# Side-chain replacements in a minibinder against a BolA family regulator

The target is a BolA family transcriptional regulator from Alphaproteobacteria.

Target sequence: MSIADRIREKLLYFNPSDLVVRDESEKHKGHSGWKEGGQTHFHVHIVSDFFSGKSKLQRHRIINELLHDDIKMIHALSLSTKTSDEVGEIE

Starting binder sequence: MREALKELLEIVEDFYNEIDGMSEKEKEFSYNIVIAQLSYGIFIFKSMGLPKTQGIINTFELFKRKVAAGATKKDLEEIIKGIKEILQ

A model of the two together, with the target as the first chain:
Amino acid sequence: MSIADRIREKLLYFNPSDLVVRDESEKHKGHSGWKEGGQTHFHVHIVSDFFSGKSKLQRHRIINELLHDDIKMIHALSLSTKTSDEVGEIE
Amino acid sequence: MREALKELLEIVEDFYNEIDGMSEKEKEFSYNIVIAQLSYGIFIFKSMGLPKTQGIINTFELFKRKVAAGATKKDLEEIIKGIKEILQ
Repeated sequence: MSIADRIREKLLYFNPSDLVVRDESEKHKGHSGWKEGGQTHFHVHIVSDFFSGKSKLQRHRIINELLHDDIKMIHALSLSTKTSDEVGEIE
Repeated sequence: MREALKELLEIVEDFYNEIDGMSEKEKEFSYNIVIAQLSYGIFIFKSMGLPKTQGIINTFELFKRKVAAGATKKDLEEIIKGIKEILQ
């Protein structure tokens, strides 16, 4: 099971309406010469109404606590945290 | 990069507004979140390799040190201003 798959599985706890876990280092892979064990960078986009009424800081705290062990295995995690109301905003 | 800076800005703004009501444990966890997001910003700017980003990197490293030492509400205000200037 990949690190991305573990992250996705844990984030299902929030019953997200949208969940994207992206390995951002994948864009720079050469098929030959791919470097393993280097810096691993993930971006998570999550939309869940579990976050309703919570500040961005509170959302980050909750996610970081849930992913505590997984974060130790990567070098960088970028989060985009939204509720369904925040996704539908125009302008 | 821009979206990451906006998320960072929102987190620090939330911390600024919430810090007076936090326990020491809550503050400590929040310090670590801000440090991690500043470290991500530093990583992004270093990967760009542009001479003009070195000042931003140095500023973010200073911000990390302030947060690690137990950022005051005034420190958070200075950090917010710095991020807003970068986003400008």

Every structure and every change in binding described here comes from computation, and none has been measured.

1. The first mutant carries the binder replacements F29M and S47R, both in helix 2. F29 rests against target R61 and E65, while S47 has no lasting contact. The mutant comes out ahead in the prediction and becomes the baseline. M29 keeps the same partners, and R47 forms a salt bridge with target E24, despite the like charge of target K27 nearby. The new charge pair may help, but neither replacement is tested alone.

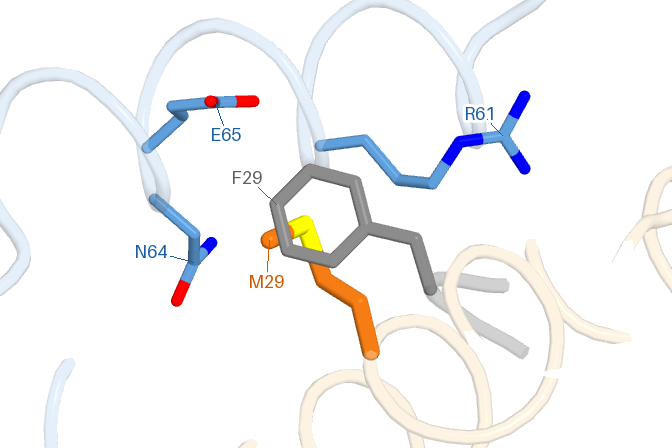
F29M beside target R61, N64 and E65, with the old side chain gray, the new one orange and target residues blue. These views use one predicted model apiece and draw its polar contacts as dashes; a bond that most other predictions lack is treated as absent in the text.

2. E7D and E18P alter helix 1. E7 forms a salt bridge with target K56, hydrogen-bonds to H60 and T81, and touches L79 and S80; binder E18 hydrogen-bonds to target S55. The prediction puts this mutant far behind the baseline. The shorter D7 retains only the salt bridge, and P18 makes no steady contact. Lost hydrogen bonds and proline's tendency to disrupt helices probably both contribute.

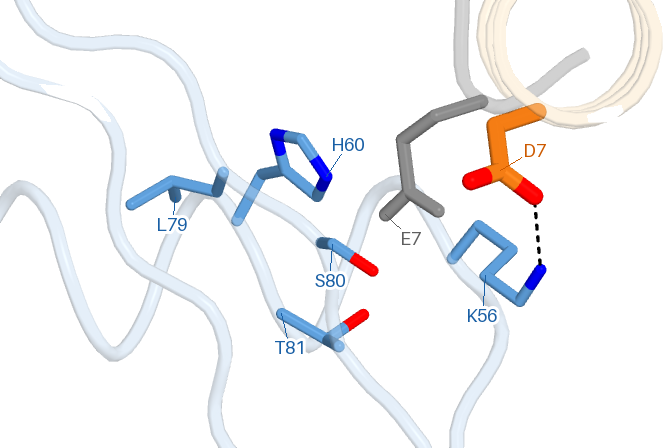
E7D with target K56, H60, L79, S80 and T81.

3. I11V removes a methylene group from a helix 1 side chain that sits against target K56, L57 and H60. This single replacement comes out ahead in the prediction and is kept. V11 still meets K56 and H60 but no longer reaches L57. Since less contact does better here, the space beside the target helix may be too tight for isoleucine.

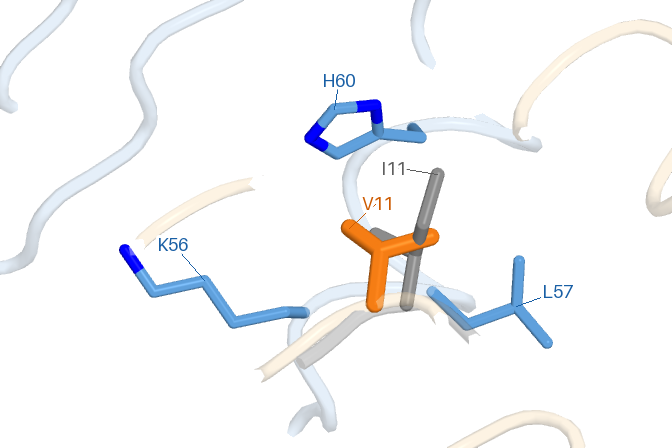
I11V with target K56, L57 and H60.

4. E7D is now paired with E18L. In the baseline, E7 spans target K56, H60 and the strand from L79 to T81, and binder E18 hydrogen-bonds to target S55. The pair falls behind in the prediction and is dropped. D7 again holds only K56, and L18, whose side chain cannot hydrogen-bond, grazes target L57. A new salt bridge between binder E26 and target R61 apparently fails to cover the losses.

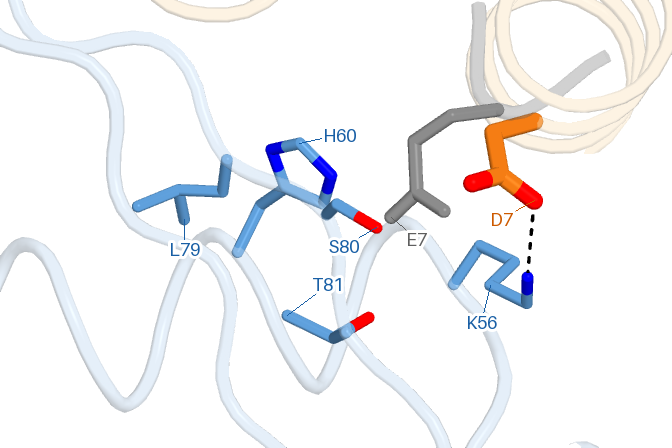
E7D among target K56, H60, L79, S80 and T81.

5. This mutant combines E7D with F43N. E7 has the same network around target K56, H60 and T81, and F43, in helix 2, leans on target E24. The prediction places it about level with the baseline, which stays. D7 is reduced to its salt bridge, but N43 hydrogen-bonds to target H28, and binder E18 and Y40 gain polar contacts with target R61 and R22, respectively. These gains may offset a cost of shortening E7.

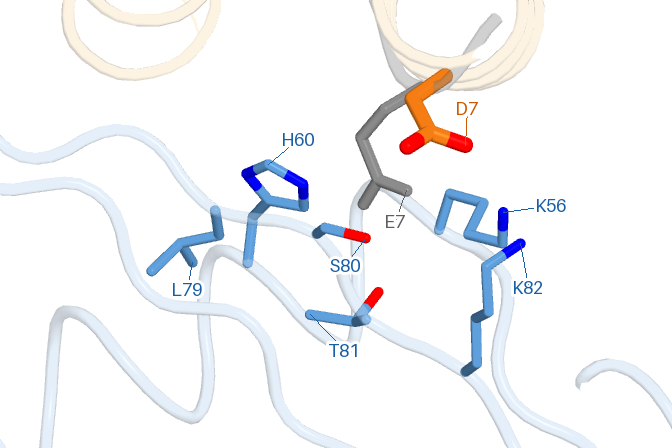
E7D with target K56, H60, L79, S80, T81 and K82.

6. E7H and F15P replace the glutamate paired with target K56 and a helix 1 ring lying on target L57. The mutant comes out far behind in the prediction. It cannot be placed on the target reliably, so its contacts are unknown. Removing the negative charge and putting proline within a helix are both plausible causes.

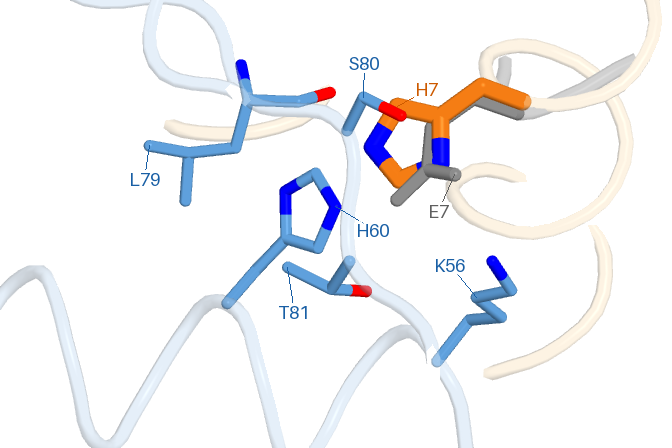
E7H laid onto the baseline's pose, with target K56, H60, L79, S80 and T81.

7. V11I and M29F restore starting residues, while K74E reverses a charge in helix 4. V11 touches target K56 and H60, M29 touches target R61 and E65, and K74 has no regular partner on the target. In the prediction the mutant trails the baseline. I11 and F29 keep those neighbors, F29 adds target N64, and E74 stays unengaged. The result agrees with the earlier preference for valine, though the other replacements may share responsibility.

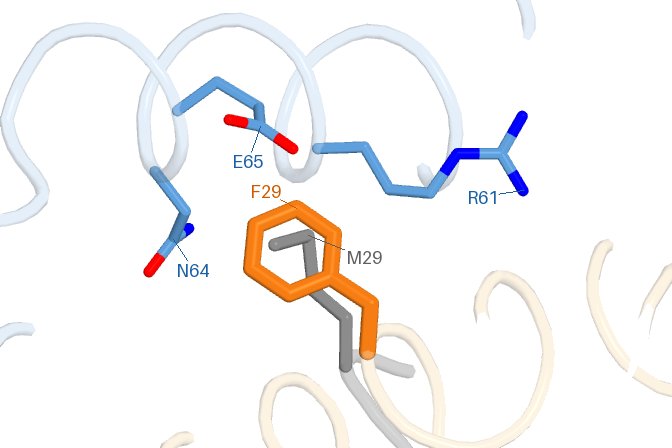
M29F with target R61, N64 and E65.

8. E10D shortens a helix 1 residue that forms a salt bridge with target K56, and Y31R changes a helix 2 residue with no lasting target contact. Together they come out ahead in the prediction and enter the baseline. D10 preserves the bridge, and R31 finds no steady partner. Binder M29 gains contact with target N64, and binder Y40 a hydrogen bond to target R22, but contacts at the replaced positions do not explain the gain.

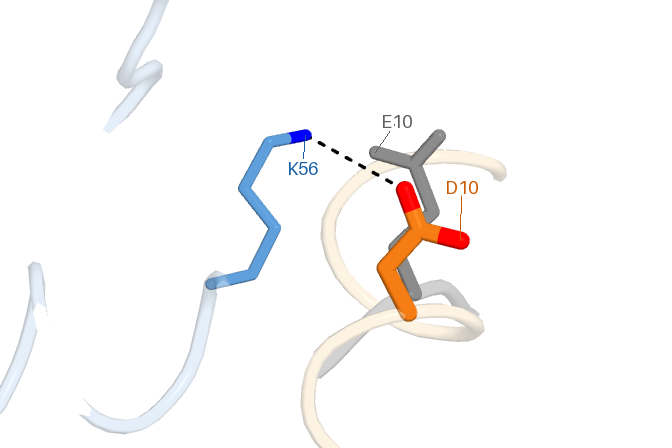
E10D beside target K56.

9. V11E, F15W and E18Y all lie in helix 1. V11 meets target K56 and H60, F15 covers target L57, and E18 makes polar contacts with target S55 and R61. The prediction leaves this mutant far behind, with no dependable binding geometry. A charge in the snug site at position 11, or bulky rings farther along, could keep the helix from seating.

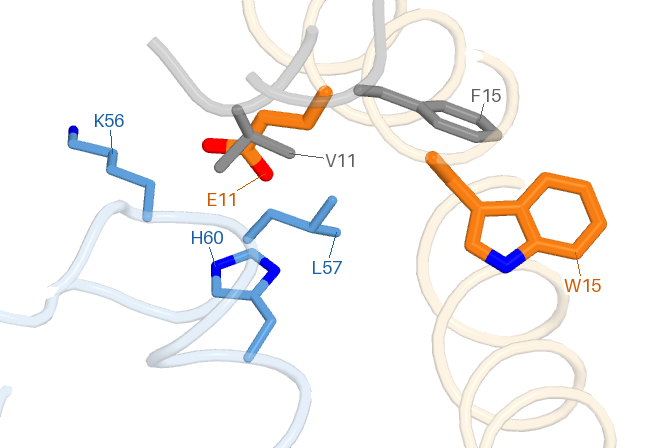
V11E and F15W with target K56, L57 and H60.

10. V11F and M29H introduce rings where valine touches target K56 and H60 and methionine lies along target R61, N64 and E65. This mutant lands far behind in the prediction. F11 adds target L57, H29 keeps only R61, and binder E7 loses its hold on H60. The salt bridge from binder E3 to target K82 also goes. The larger residue 11 may wedge the start of helix 1 away from the target.

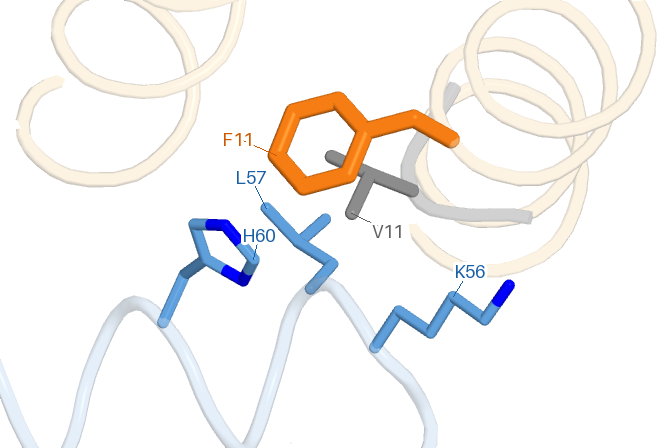
V11F with target K56, L57 and H60.

11. K6Q, V11H and E26Q come next. K6, in helix 1, brushes target E91; V11 sits against target K56 and H60; E26, in helix 2, just reaches target R61. The combination comes out far behind in the prediction. H11 hydrogen-bonds to H60, Q26 settles against R61, and Q6 has no steady contact. Binder E7 and E3 again lose target H60 and K82, respectively. The same losses with different rings suggest crowding at position 11.

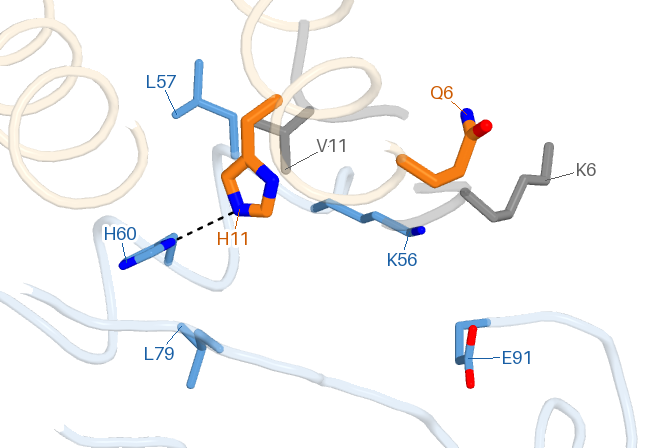
V11H and K6Q with target K56, L57, H60, L79 and E91.

12. D14G, M29Q and F43L span both contact helices. D14 touches target S55 and hydrogen-bonds to the backbone of K56 and L57; M29 lies along target R61, N64 and E65; F43 rests on target E24. The mutant comes out ahead in the prediction, and all three replacements carry forward. Q29 hydrogen-bonds to R61 and E65, while G14 and L43 make only glancing contact. Binder E26 and R47 gain salt bridges with target R61 and E24, although binder D10 loses its bridge to K56. Glutamine plausibly suits this charged patch, but its share of the gain is not isolated.

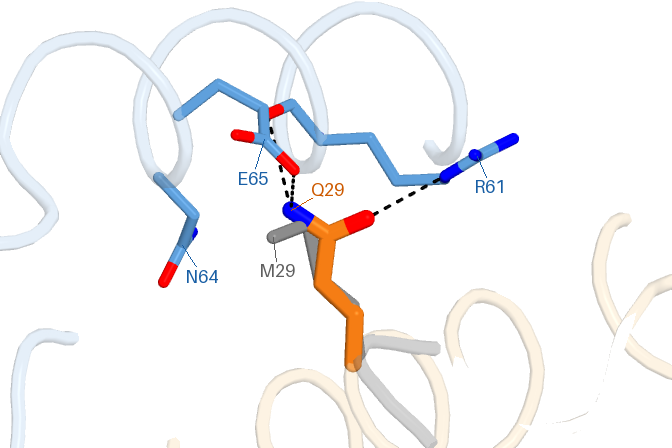
M29Q with target R61, N64 and E65.

13. Q37L and Y40L put leucines into helix 2. Q37 contacts target H60 and S78 and hydrogen-bonds to the L79 backbone. Binder Y40 hydrogen-bonds to target R22 and lies across E24, H43 and S78. The prediction puts the mutant behind the baseline. The binder shifts, with L37 touching only H60 and L40 only S78. The lost polar groups probably help position helix 2 on the target's strands.

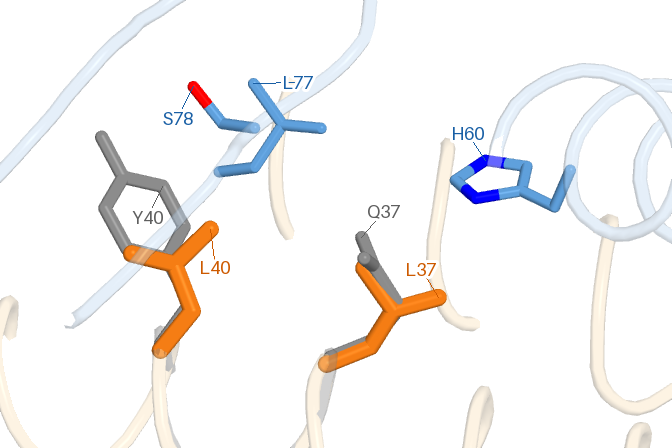
Y40L and Q37L with target H60, L77 and S78, the old binder laid onto the new pose.

14. D10W, E18Y and Y40T are made together. D10 touches target K56, E18 skims target S55 and L57, and Y40 engages target R22, E24, H43 and S78. This mutant finishes far behind in the prediction. No trustworthy arrangement of the complex emerges, so contacts cannot explain it. Added bulk on helix 1 and loss of the tyrosine's reach are both possible reasons.

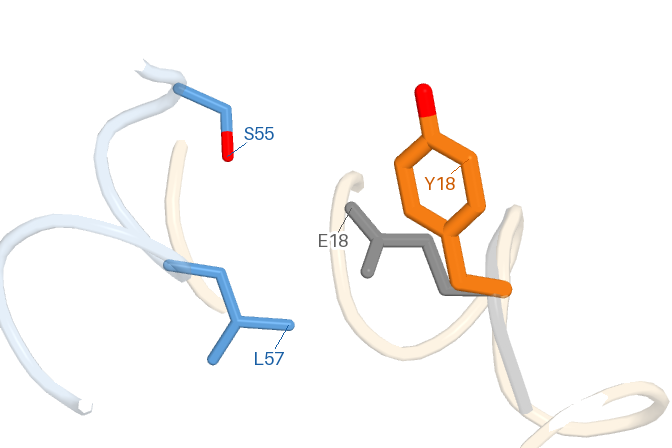
E18Y laid onto the baseline's pose, with target S55 and L57.

15. Q37D and K46N shorten helix 2 side chains. Q37 hydrogen-bonds to the backbone of target L79, whereas K46 only grazes target E26. The pair comes out far behind in the prediction. D37 scarcely reaches target H60, S78 and L79, and N46 has no steady partner. Position 37 is the likelier cause, since aspartate lacks glutamine's length and its hydrogen-bond donor.

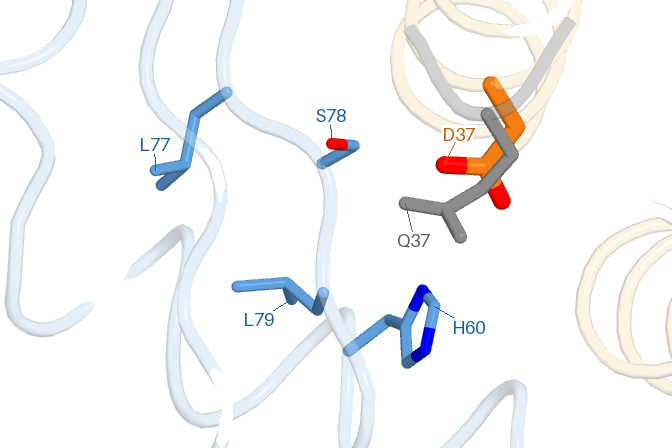
Q37D with target H60, L77, S78 and L79.

16. Q29M and Q37R replace the glutamine that hydrogen-bonds to target R61 and E65 and the one that reaches target L79. In the prediction, the mutant falls far behind the baseline. M29 lies along target R61, N64 and E65 without hydrogen bonds, and R37 makes only faint contact with target H60, S78 and L79. Binder Y40 loses its hydrogen bond to target R22. Because methionine served in earlier baselines, a poor fit of arginine seems the larger problem.

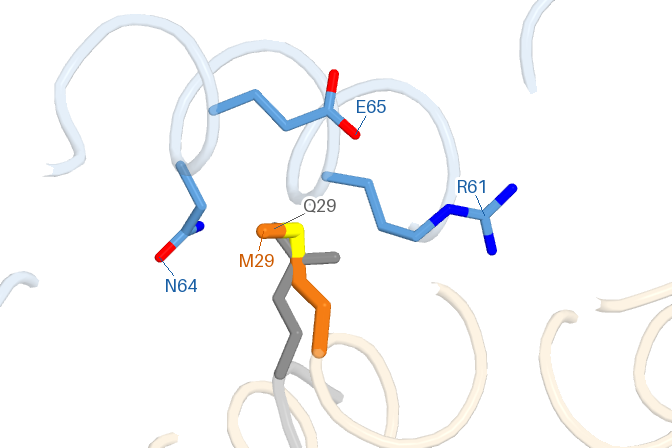
Q29M with target R61, N64 and E65.

The best design overall is mutant 12, which comes out far ahead of the start in the prediction and has a confidently modelled interface. It differs from the start by E10D, I11V, D14G, F29Q, Y31R, F43L and S47R.

Final binder sequence: MREALKELLDVVEGFYNEIDGMSEKEKEQSRNIVIAQLSYGILIFKRMGLPKTQGIINTFELFKRKVAAGATKKDLEEIIKGIKEILQ

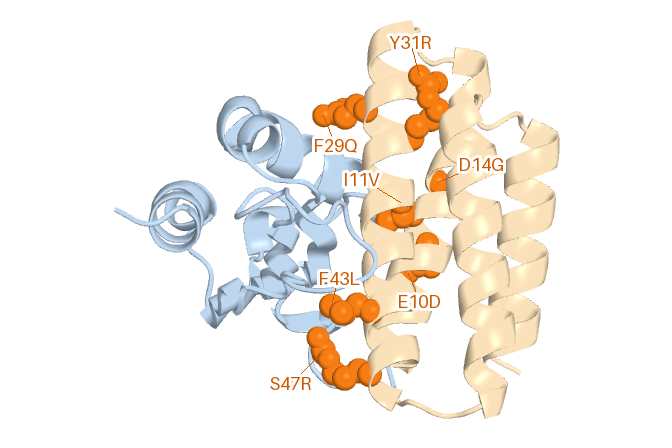
The whole final complex, with the target pale blue, the binder pale orange and side chains that differ from the start as orange spheres.

On binder helix 1, the predictions favor a compact hydrophobic residue at position 11, against target K56 and H60; valine over isoleucine is the only preference tested alone. Acidic residues surround it. Binder E3 pairs with target K82, binder D10 touches K56, and glutamate at position 7 is long enough to link K56 and H60 with the target strand at T81.

On helix 2, the predictions favor mostly polar side chains around binder I33, which rests on target H60, R61 and N64. Glutamine at 29 bonds to target R61 and E65, glutamine at 37 to the target L79 backbone, and tyrosine at 40 to target R22. Binder E26 and R47 flank these with charges complementary to target R61 and E24. Judging from combined replacements, the predictions disfavor proline in helix 1, rings or a negative charge at 11, leucine, aspartate or arginine at 37, and leucine or threonine at 40. Shortening E7 breaks even at best.